# Mutational analysis of a nanobody against a Natroniella winged helix-turn-helix domain-containing protein

Target sequence: MKLNYKIWLENEQGERVMGKGLLALLSFIDQTGSINKAAKELEMSYRAAWGKLNKAEEELGYDLIERRSGGRGGGGSRLTEKGNNLLDKFNKFSKKVDQELNIMFLDFFDR

Starting nanobody (VHH) sequence: EVQLVESGGGVVQPGGSLRLSCVASRITHSMDYMAWYRQTPGNQRDWLATIRSSGSSSYADSVKGRFTVSRDNAKNTVYLQMNSLRPEDTALYYCRDVVYDYWGQGTLVTVSS

The two are predicted to dock like this:
């Protein structure tokens, strides 16, 4: 028997503002410098990836992606400072939840 | 604590093949987004490929058609099959659990005649 779970964040209206999909998109953009590659990973168009980012930025109240491109051919995309902070915080939060849930699972089911 | 361990690196001649493995231990969830990277000295880690829990995958242009990522969920393992290796593929190769930001310590691949 093993544990599986999902986590996402919502605004006060119950709309999803952060989950594994957006986290993966931000992480991929950070590591590759390419929104196109991130879009392919999520099986969406480049336009849809930007739509997801813009919606998240609207709901968060700040930009996640630098509006000034540093490169050509889609290779110049970067996270803003706040985007990097959000990514880092959600990674650390997810890691902590994973650790705590594993301890609880073993305590309840492996005894 | 989740631990990712890469293996399968080594020395191979140009045109050769290697298969890298990344084994996750003590994982309590599906590995929803697993990725491979490589790093040469003095440079940042370069993304190579990502594989989702669904089996869907994506590749950097520099390795597309030569590298294939795959997974065995029963073994908590992700693989990178590397074919038609070139000297520029020489690097330290890492796997990553993207959501949790877990990284392995890397396995060295050297392509030389």
């Amino acid at each position: 028997m093993k544990l599986n779970y999902k986590i996402w964040l919502e605004n006060e209206q119950g709309e999803r503002v952060m989950g594994k999909g957006l986290l993966a998109l931000l992480s991929f953009i950070d590591q590759t410098g390419s929104i196109n590659k991130a879009a392919k990973e999520l099986e969406m168009s480049y336009r849809a990836a930007w739509g997801k980012l813009n919606k998240a930025e609207e709901e968060l109240g700040y930009d996640l992606i630098e509006r000034r491109s540093g490169g050509r051919g889609g290779g110049g995309s970067r996270l803003t400072e706040k985007g990097n902070n959000l990514l880092d915080k959600f990674n650390k939060f997810s890691k902590k939840v994973d650790q705590e849930l594993n301890i609880m699972f073993l305590d309840f089911f492996d005894r | 604590e989740v631990q990712l361990v890469e293996s399968g690196g080594g020395v191979v001649q140009p045109g050769g093949s290697l298969r890298l493995s990344c084994v996750a231990s003590r994982i309590t969830h599906s590995m929803d987004y697993m990725a491979w990277y490589r790093q040469t000295p003095g440079n940042q880690r370069d993304w190579l490929a990502t594989i989702r829990s669904s089996g869907s995958s994506s590749y950097a242009d520099s390795v597309k058609g030569r590298f294939t990522v795959s997974r065995d969920n029963a073994k908590n393992t992700v693989y990178l099959q590397m074919n038609s290796l070139r000297p520029e593929d020489t690097a330290l190769y890492y796997c990553r659990d993207v959501v949790y930001d877990y990284w392995g310590q890397g396995t060295l691949v050297t392509v030389s005649s």

The site lay mainly on the target's helices. The nanobody's CDR3 met target Lys20, Leu23 and Ser27, together with the stretch from Asn91 to Asp98, while CDR2 reached target Glu41 and Glu43, and CDR1 contacted target Lys20, Ala24 and Asp98. Residues are numbered sequentially along each chain, not by an antibody scheme.

All structures and binding outcomes were computed, not measured. Each candidate carried mutations in the nanobody and was compared with the reference, the best design up to that point.

## 1. Asp32Arg/Tyr100Phe

Asp32Arg/Tyr100Phe was predicted to reduce affinity, and no reliable binding geometry emerged. Asp32 in CDR1 had formed a salt bridge with target Lys20, and Tyr100 in CDR3 a hydrogen bond with target Tyr5. Charge reversal and hydroxyl removal could each have contributed.

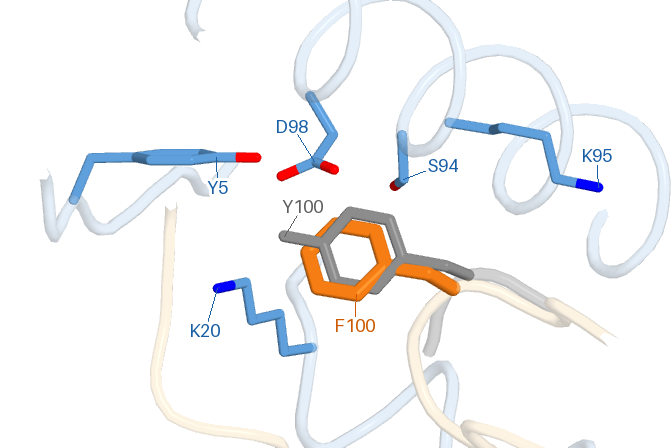
Tyr100Phe near target Tyr5, Ser94 and Asp98, with the old side chain gray, the new one orange and target residues blue. Throughout, dashed lines are the polar contacts of just the one model drawn; the text counts only contacts that most of the models share.

## 2. Tyr102Ile

Against the target, Tyr102Ile made for a better predicted binder and became the reference. Both CDR3 side chains lay against target Lys95, so the ring appeared dispensable. Elsewhere, binder Ser58 gained contact with target Glu43 and Trp103 replaced Tyr37 against target Gln31, while CDR1 lost contacts with target Asp98 and Asn102. The benefit may have come from this resettling.

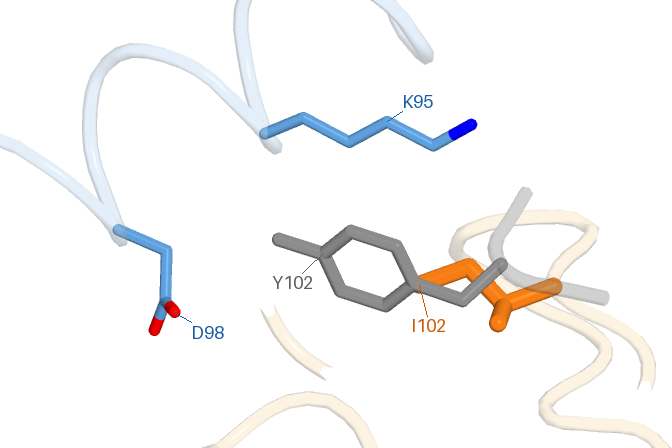
Tyr102Ile beside target Lys95 and Asp98.

## 3. Ser58Tyr

The modelled effect of Ser58Tyr was to reduce binding, leaving the complex poorly defined. Ser58 in CDR2 had hydrogen-bonded to the backbone of target Glu41 and rested against target Glu43. Tyrosine probably held its hydroxyl too far out for so close an approach.

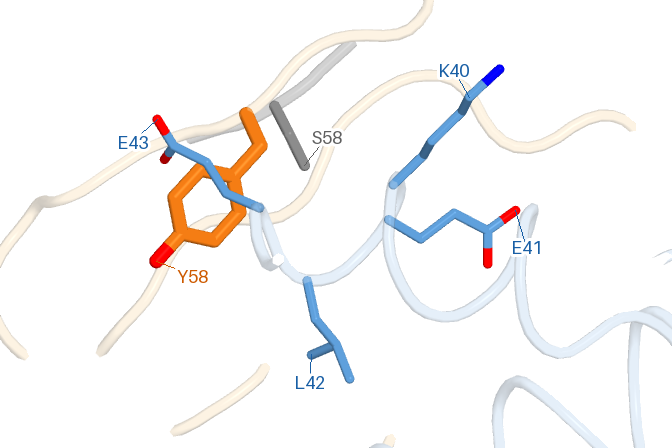
Ser58Tyr with target Lys40, Glu41, Leu42 and Glu43.

## 4. Val98Leu

Predicted binding after Val98Leu was greatly reduced, with no dependable placement of the nanobody. Val98 in CDR3 had fitted against target Ala24 and Phe28, its backbone hydrogen-bonded to target Ser27. Leucine is similarly hydrophobic but longer and differently branched, suggesting that shape mattered here.

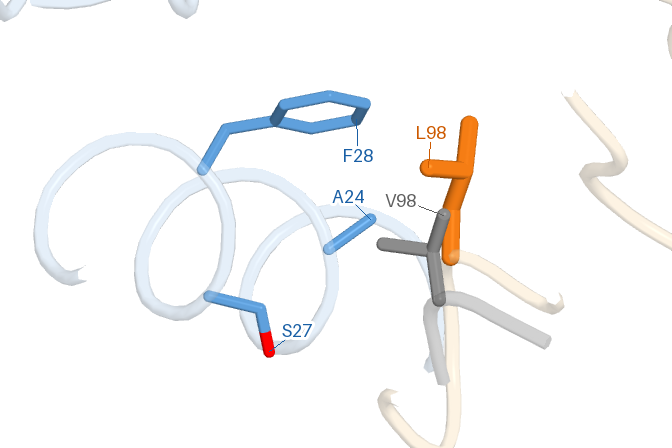
Val98Leu next to target Ala24, Ser27 and Phe28.

## 5. Val98Ile/Tyr100Phe/Ile102Tyr

For Val98Ile/Tyr100Phe/Ile102Tyr, the computed call was worse. Ile98 still met target Ala24 and Phe28 but lost the backbone bond to target Ser27. Phe100 stayed against target Ser94 and Asp98 without tyrosine's hydrogen bonds. Tyr102 still touched target Lys95, but reversed the earlier favorable mutation. These possible costs could not be separated.

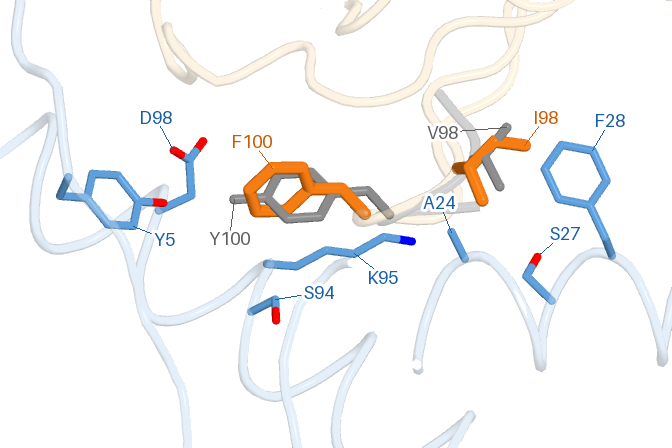
Val98Ile and Tyr100Phe among target Tyr5, Ala24, Ser27, Phe28, Ser94 and Asp98.

## 6. Ser30Tyr/Ser58Thr/Ile102Val

Ser30Tyr/Ser58Thr/Ile102Val seemed inconsequential for predicted binding, and the reference was retained. Ser30 in CDR1 had only grazed target Lys20, and tyrosine found no lasting partner. Thr58 lay against target Glu41 and Glu43 without serine's hydrogen bond, while the shorter Val102 just reached target Lys95. The changes were either mild or offsetting.

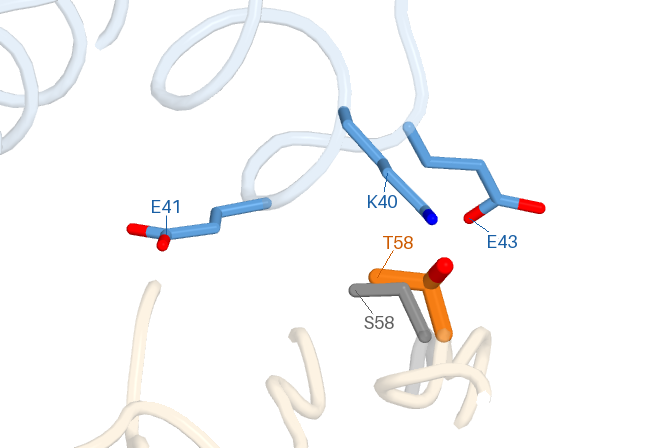
Ser58Thr alongside target Lys40, Glu41 and Glu43.

## 7. Arg26Lys/Val98Ile/Val99Ser

Arg26Lys/Val98Ile/Val99Ser was classed as strongly affinity-reducing in the prediction, which gave no trustworthy complex. Arg26 in CDR1 had paired with target Asp98, and Val99 in CDR3 had covered target Lys20 and Leu23. Lysine preserved the charge, but serine removed nonpolar surface just as position 98 was enlarged, plausibly disrupting the loop's fit.

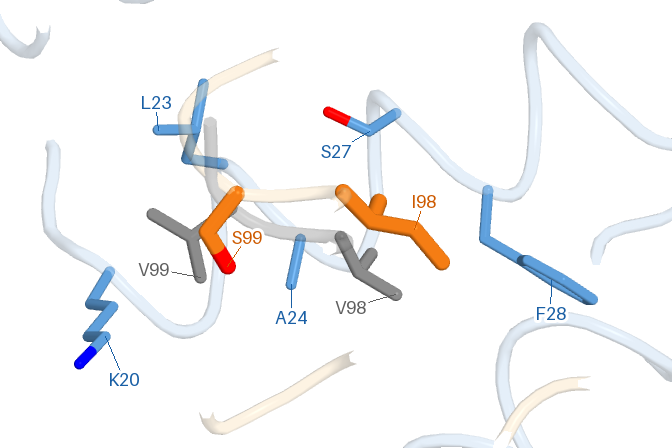
Val98Ile and Val99Ser with target Lys20, Leu23, Ala24 and Phe28.

## 8. Val98Ile/Asp101Gln/Ile102Tyr

Val98Ile/Asp101Gln/Ile102Tyr made for a much worse predicted binder, whose position remained uncertain. Asp101 in CDR3 had only brushed target Asn91 and Lys95, so the old contacts hardly explained why this candidate fell further than candidate 5, which shared the other two mutations.

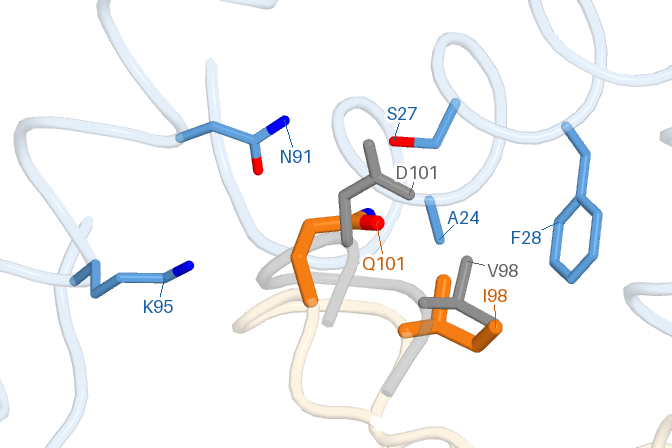
Val98Ile and Asp101Gln near target Ala24, Phe28, Asn91 and Lys95.

## 9. Arg26His/Ile27Glu/Val99Glu

What Arg26His/Ile27Glu/Val99Glu did was sharply reduce modelled binding, with no clear bound arrangement. Histidine was unlikely to sustain Arg26's salt bridge to target Asp98, which Ile27 in CDR1 had also lightly touched. The glutamates may have brought negative charge near that aspartate and against the nonpolar target Leu23.

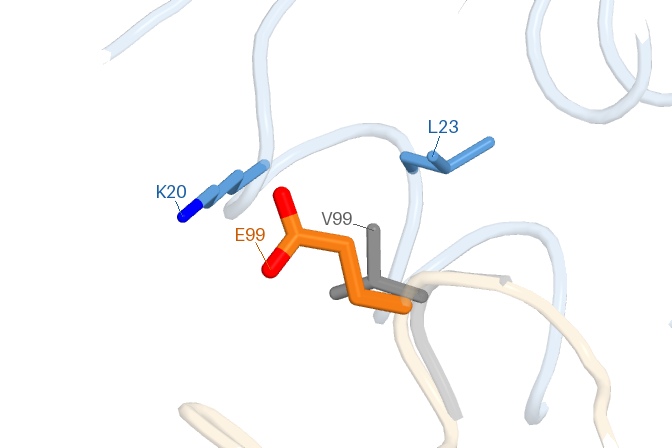
Val99Glu beside target Lys20 and Leu23, overlaid on the earlier design's pose.

## 10. Arg26Ser/Val98Lys/Tyr100Thr

Binding after Arg26Ser/Val98Lys/Tyr100Thr was expected to be far weaker, and the nanobody could not be reliably placed. Serine could not keep the salt bridge to target Asp98, and threonine lacked tyrosine's reach toward target Tyr5. Lysine probably suited the hydrophobic patch at target Ala24 and Phe28 poorly.

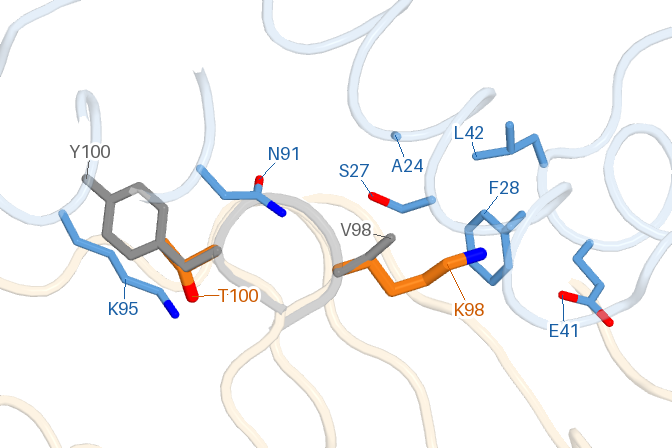
Val98Lys and Tyr100Thr with target Ala24, Phe28, Asn91 and Lys95, overlaid on the earlier design's pose.

## 11. Arg52Met/Tyr100Leu

The predicted call on Arg52Met/Tyr100Leu was better, and both mutations entered the reference. Arg52 in CDR2 had lacked a stable partner, whereas methionine made a hydrophobic contact with target Leu42. Leu100 remained against target Ser94 and Asp98 without tyrosine's hydrogen bonds, which were therefore not essential here. Binder Val99 gained a backbone bond to target Asn91, and Ser58 shifted its bond to the backbone of target Lys40. Neither mutation could be credited alone.

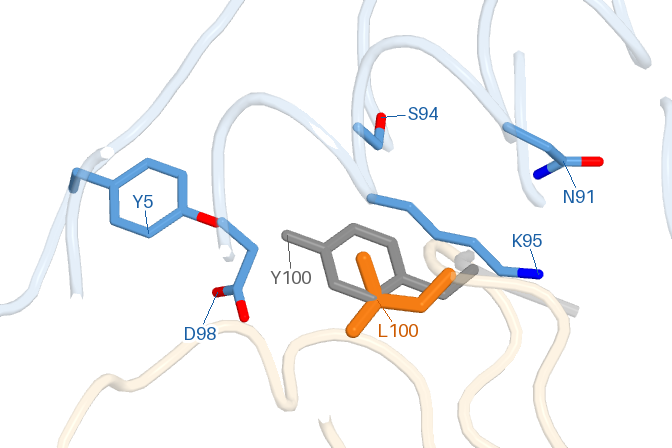
Tyr100Leu among target Tyr5, Asn91, Ser94, Lys95 and Asp98.

## 12. Ser30Phe/Val99Tyr/Leu100Asp

Placed in the reference, Ser30Phe/Val99Tyr/Leu100Asp appeared highly unfavorable to computed binding and yielded no credible complex. Ser30 had been peripheral, making CDR3 the likelier source. Tyrosine may have crowded the space at target Lys20 and Leu23, while aspartate could have been repelled by target Asp98.

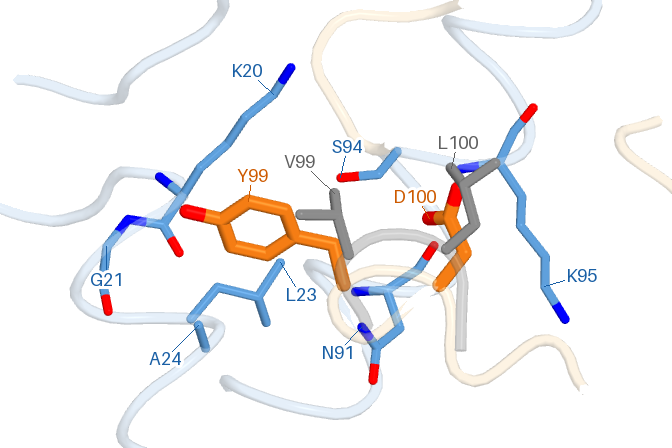
Val99Tyr and Leu100Asp near target Lys20, Leu23, Asn91 and Ser94, overlaid on the earlier design's pose.

## 13. Tyr33Trp/Leu100Glu

Tyr33Trp/Leu100Glu was predicted to be strongly affinity-reducing, with the binding mode unresolved. Tyr33 in CDR1 had nestled among target Lys20, Gly21, Ala24 and Leu42, where an indole may not have fitted. Glutamate again introduced an acid near target Asp98, an equally plausible cause.

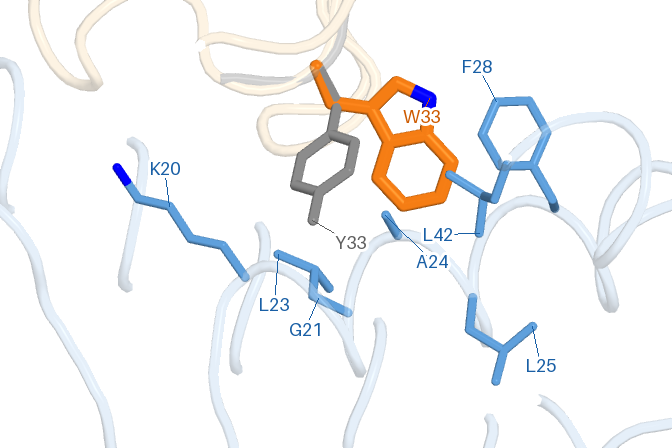
Tyr33Trp with target Lys20, Gly21, Ala24 and Leu42, overlaid on the earlier design's pose.

## 14. Thr50Lys/Val99Ser

Against the target, Thr50Lys/Val99Ser gave a far poorer modelled binder with no settled orientation. Thr50 in CDR2 had bonded to the backbone of target Glu41, a short-range interaction that lysine's complementary charge was unlikely to replace. Serine again offered little nonpolar surface to target Leu23.

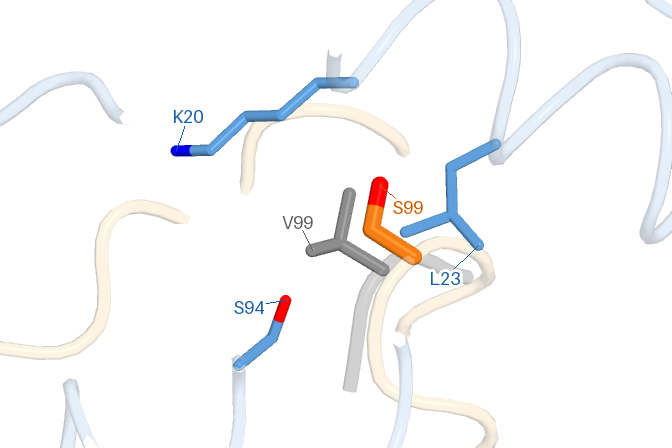
Val99Ser near target Lys20, Leu23 and Ser94, overlaid on the earlier design's pose.

## 15. Ser57Val/Val99Pro/Asp101Gln

Ser57Val/Val99Pro/Asp101Gln boosted predicted binding, and all three mutations were carried forward. Position 57 in CDR2 still only skimmed target Glu43. Pro99 gave up valine's backbone bond to target Asn91 but added target Ala24 to its contacts with Lys20 and Leu23, and may have stiffened the loop. The longer, neutral Gln101 hydrogen-bonded to target Asn91 and reached target Ser27 and Leu87.

Binder Val98 regained its backbone bond to target Ser27, although Asp32 lost its salt bridge to target Lys20. Closer CDR3 packing probably outweighed that loss. Glutamine had also appeared in candidate 8, so its value may have depended on its neighbors.

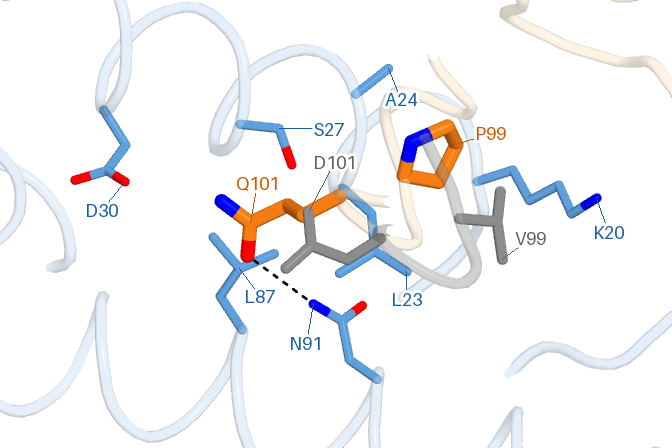
Val99Pro and Asp101Gln among target Lys20, Leu23, Ala24, Ser27, Leu87 and Asn91.

## 16. Asp32Leu/Ser58Gln/Gln101Ile

Computed binding after Asp32Leu/Ser58Gln/Gln101Ile was greatly reduced, and no convincing complex formed. Asp32 had by then been marginal to the interface. More probably, glutamine was too long to reproduce Ser58's bond to the backbone of target Lys40, or isoleucine's inability to hydrogen-bond to target Asn91 was costly.

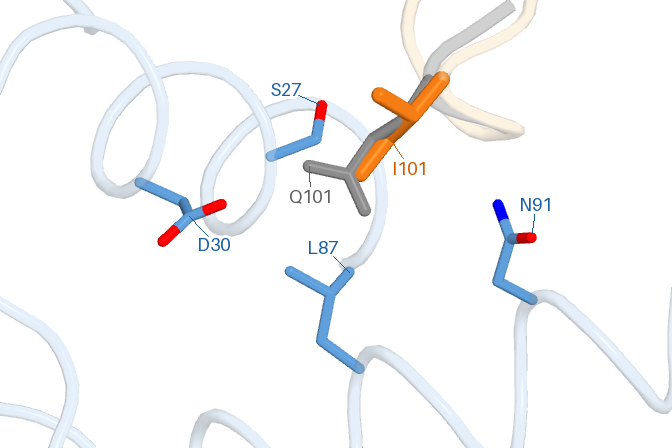
Gln101Ile with target Ser27, Asp30, Leu87 and Asn91.

## 17. Pro99Tyr

For Pro99Tyr, the modelled call was worse. Tyrosine kept contact with target Lys20 and Leu23 but exchanged target Ala24 for Ser94. Binder Val98 lost its bond to target Ser27, and Gln101 withdrew from target Ser27 and Leu87. The larger ring apparently displaced the loop, which the restored salt bridge from binder Asp32 to target Lys20 did not offset.

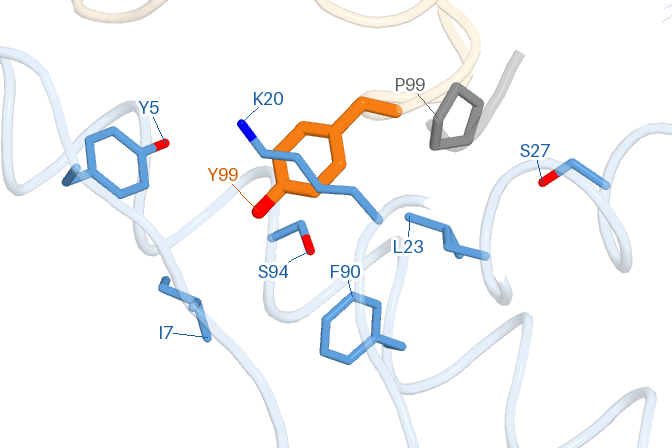
Pro99Tyr near target Lys20, Leu23, Ser27 and Ser94.

## 18. Leu100Arg

Leu100Arg seemed unfavorable to predicted binding. Leucine had made only glancing contact with target Asn91, Ser94 and Lys95. Arginine brought its positive charge close to target Lys20, and binder Ile102 lost contact with target Lys95. Repulsion was the likely explanation.

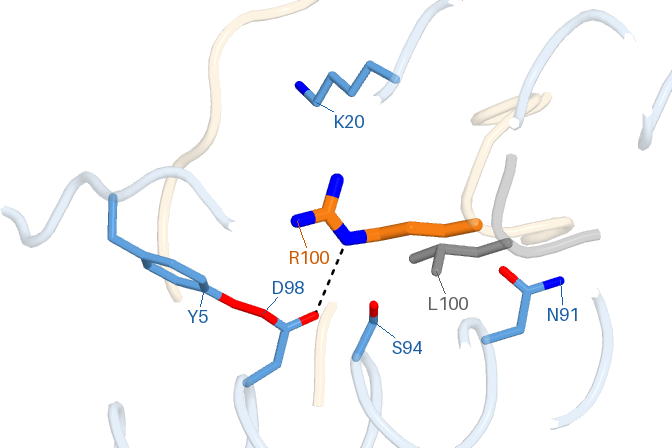
Leu100Arg with target Tyr5, Lys20, Asn91, Ser94 and Asp98.

## The resulting design and the preferences of the site

The best design was candidate 15, carrying Arg52Met/Ser57Val/Val99Pro/Tyr100Leu/Asp101Gln/Tyr102Ile. It was predicted to bind far better than the starting nanobody, with a confidently modelled interface.

Final sequence: EVQLVESGGGVVQPGGSLRLSCVASRITHSMDYMAWYRQTPGNQRDWLATIMSSGSVSYADSVKGRFTVSRDNAKNTVYLQMNSLRPEDTALYYCRDVPLQIWGQGTLVTVSS

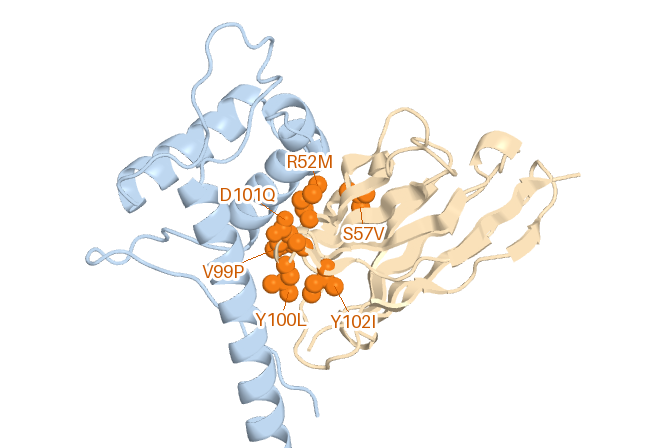
The whole final complex, with the target pale blue, the binder pale orange and side chains differing from the start as orange spheres.

The predictions favored compact nonpolar residues at the center of the interface: binder Val98 against target Ala24 and Phe28, and Pro99 against target Lys20, Leu23 and Ala24, flanked by Tyr33. The preferred design paired these with a neutral polar Gln101 for target Asn91, an aliphatic Ile102 against target Lys95 and an uncharged Leu100. In CDR2, it placed a flexible hydrophobic Met52 on target Leu42 and kept the small hydroxyl residues Thr50 and Ser58, bonded to the backbone of target Glu41 and Lys40. Framework residues completed the interface, notably binder Tyr37 and Trp103 on target Gln31 and Asp61 paired with target Lys40.

The predictions argued against added bulk at binder positions 58, 98 and 99, and against arginine at 100. Acids at 100, serine or glutamate at 99, tryptophan at 33 and lysine at 50 also looked unpromising, although these were tested only alongside other mutations.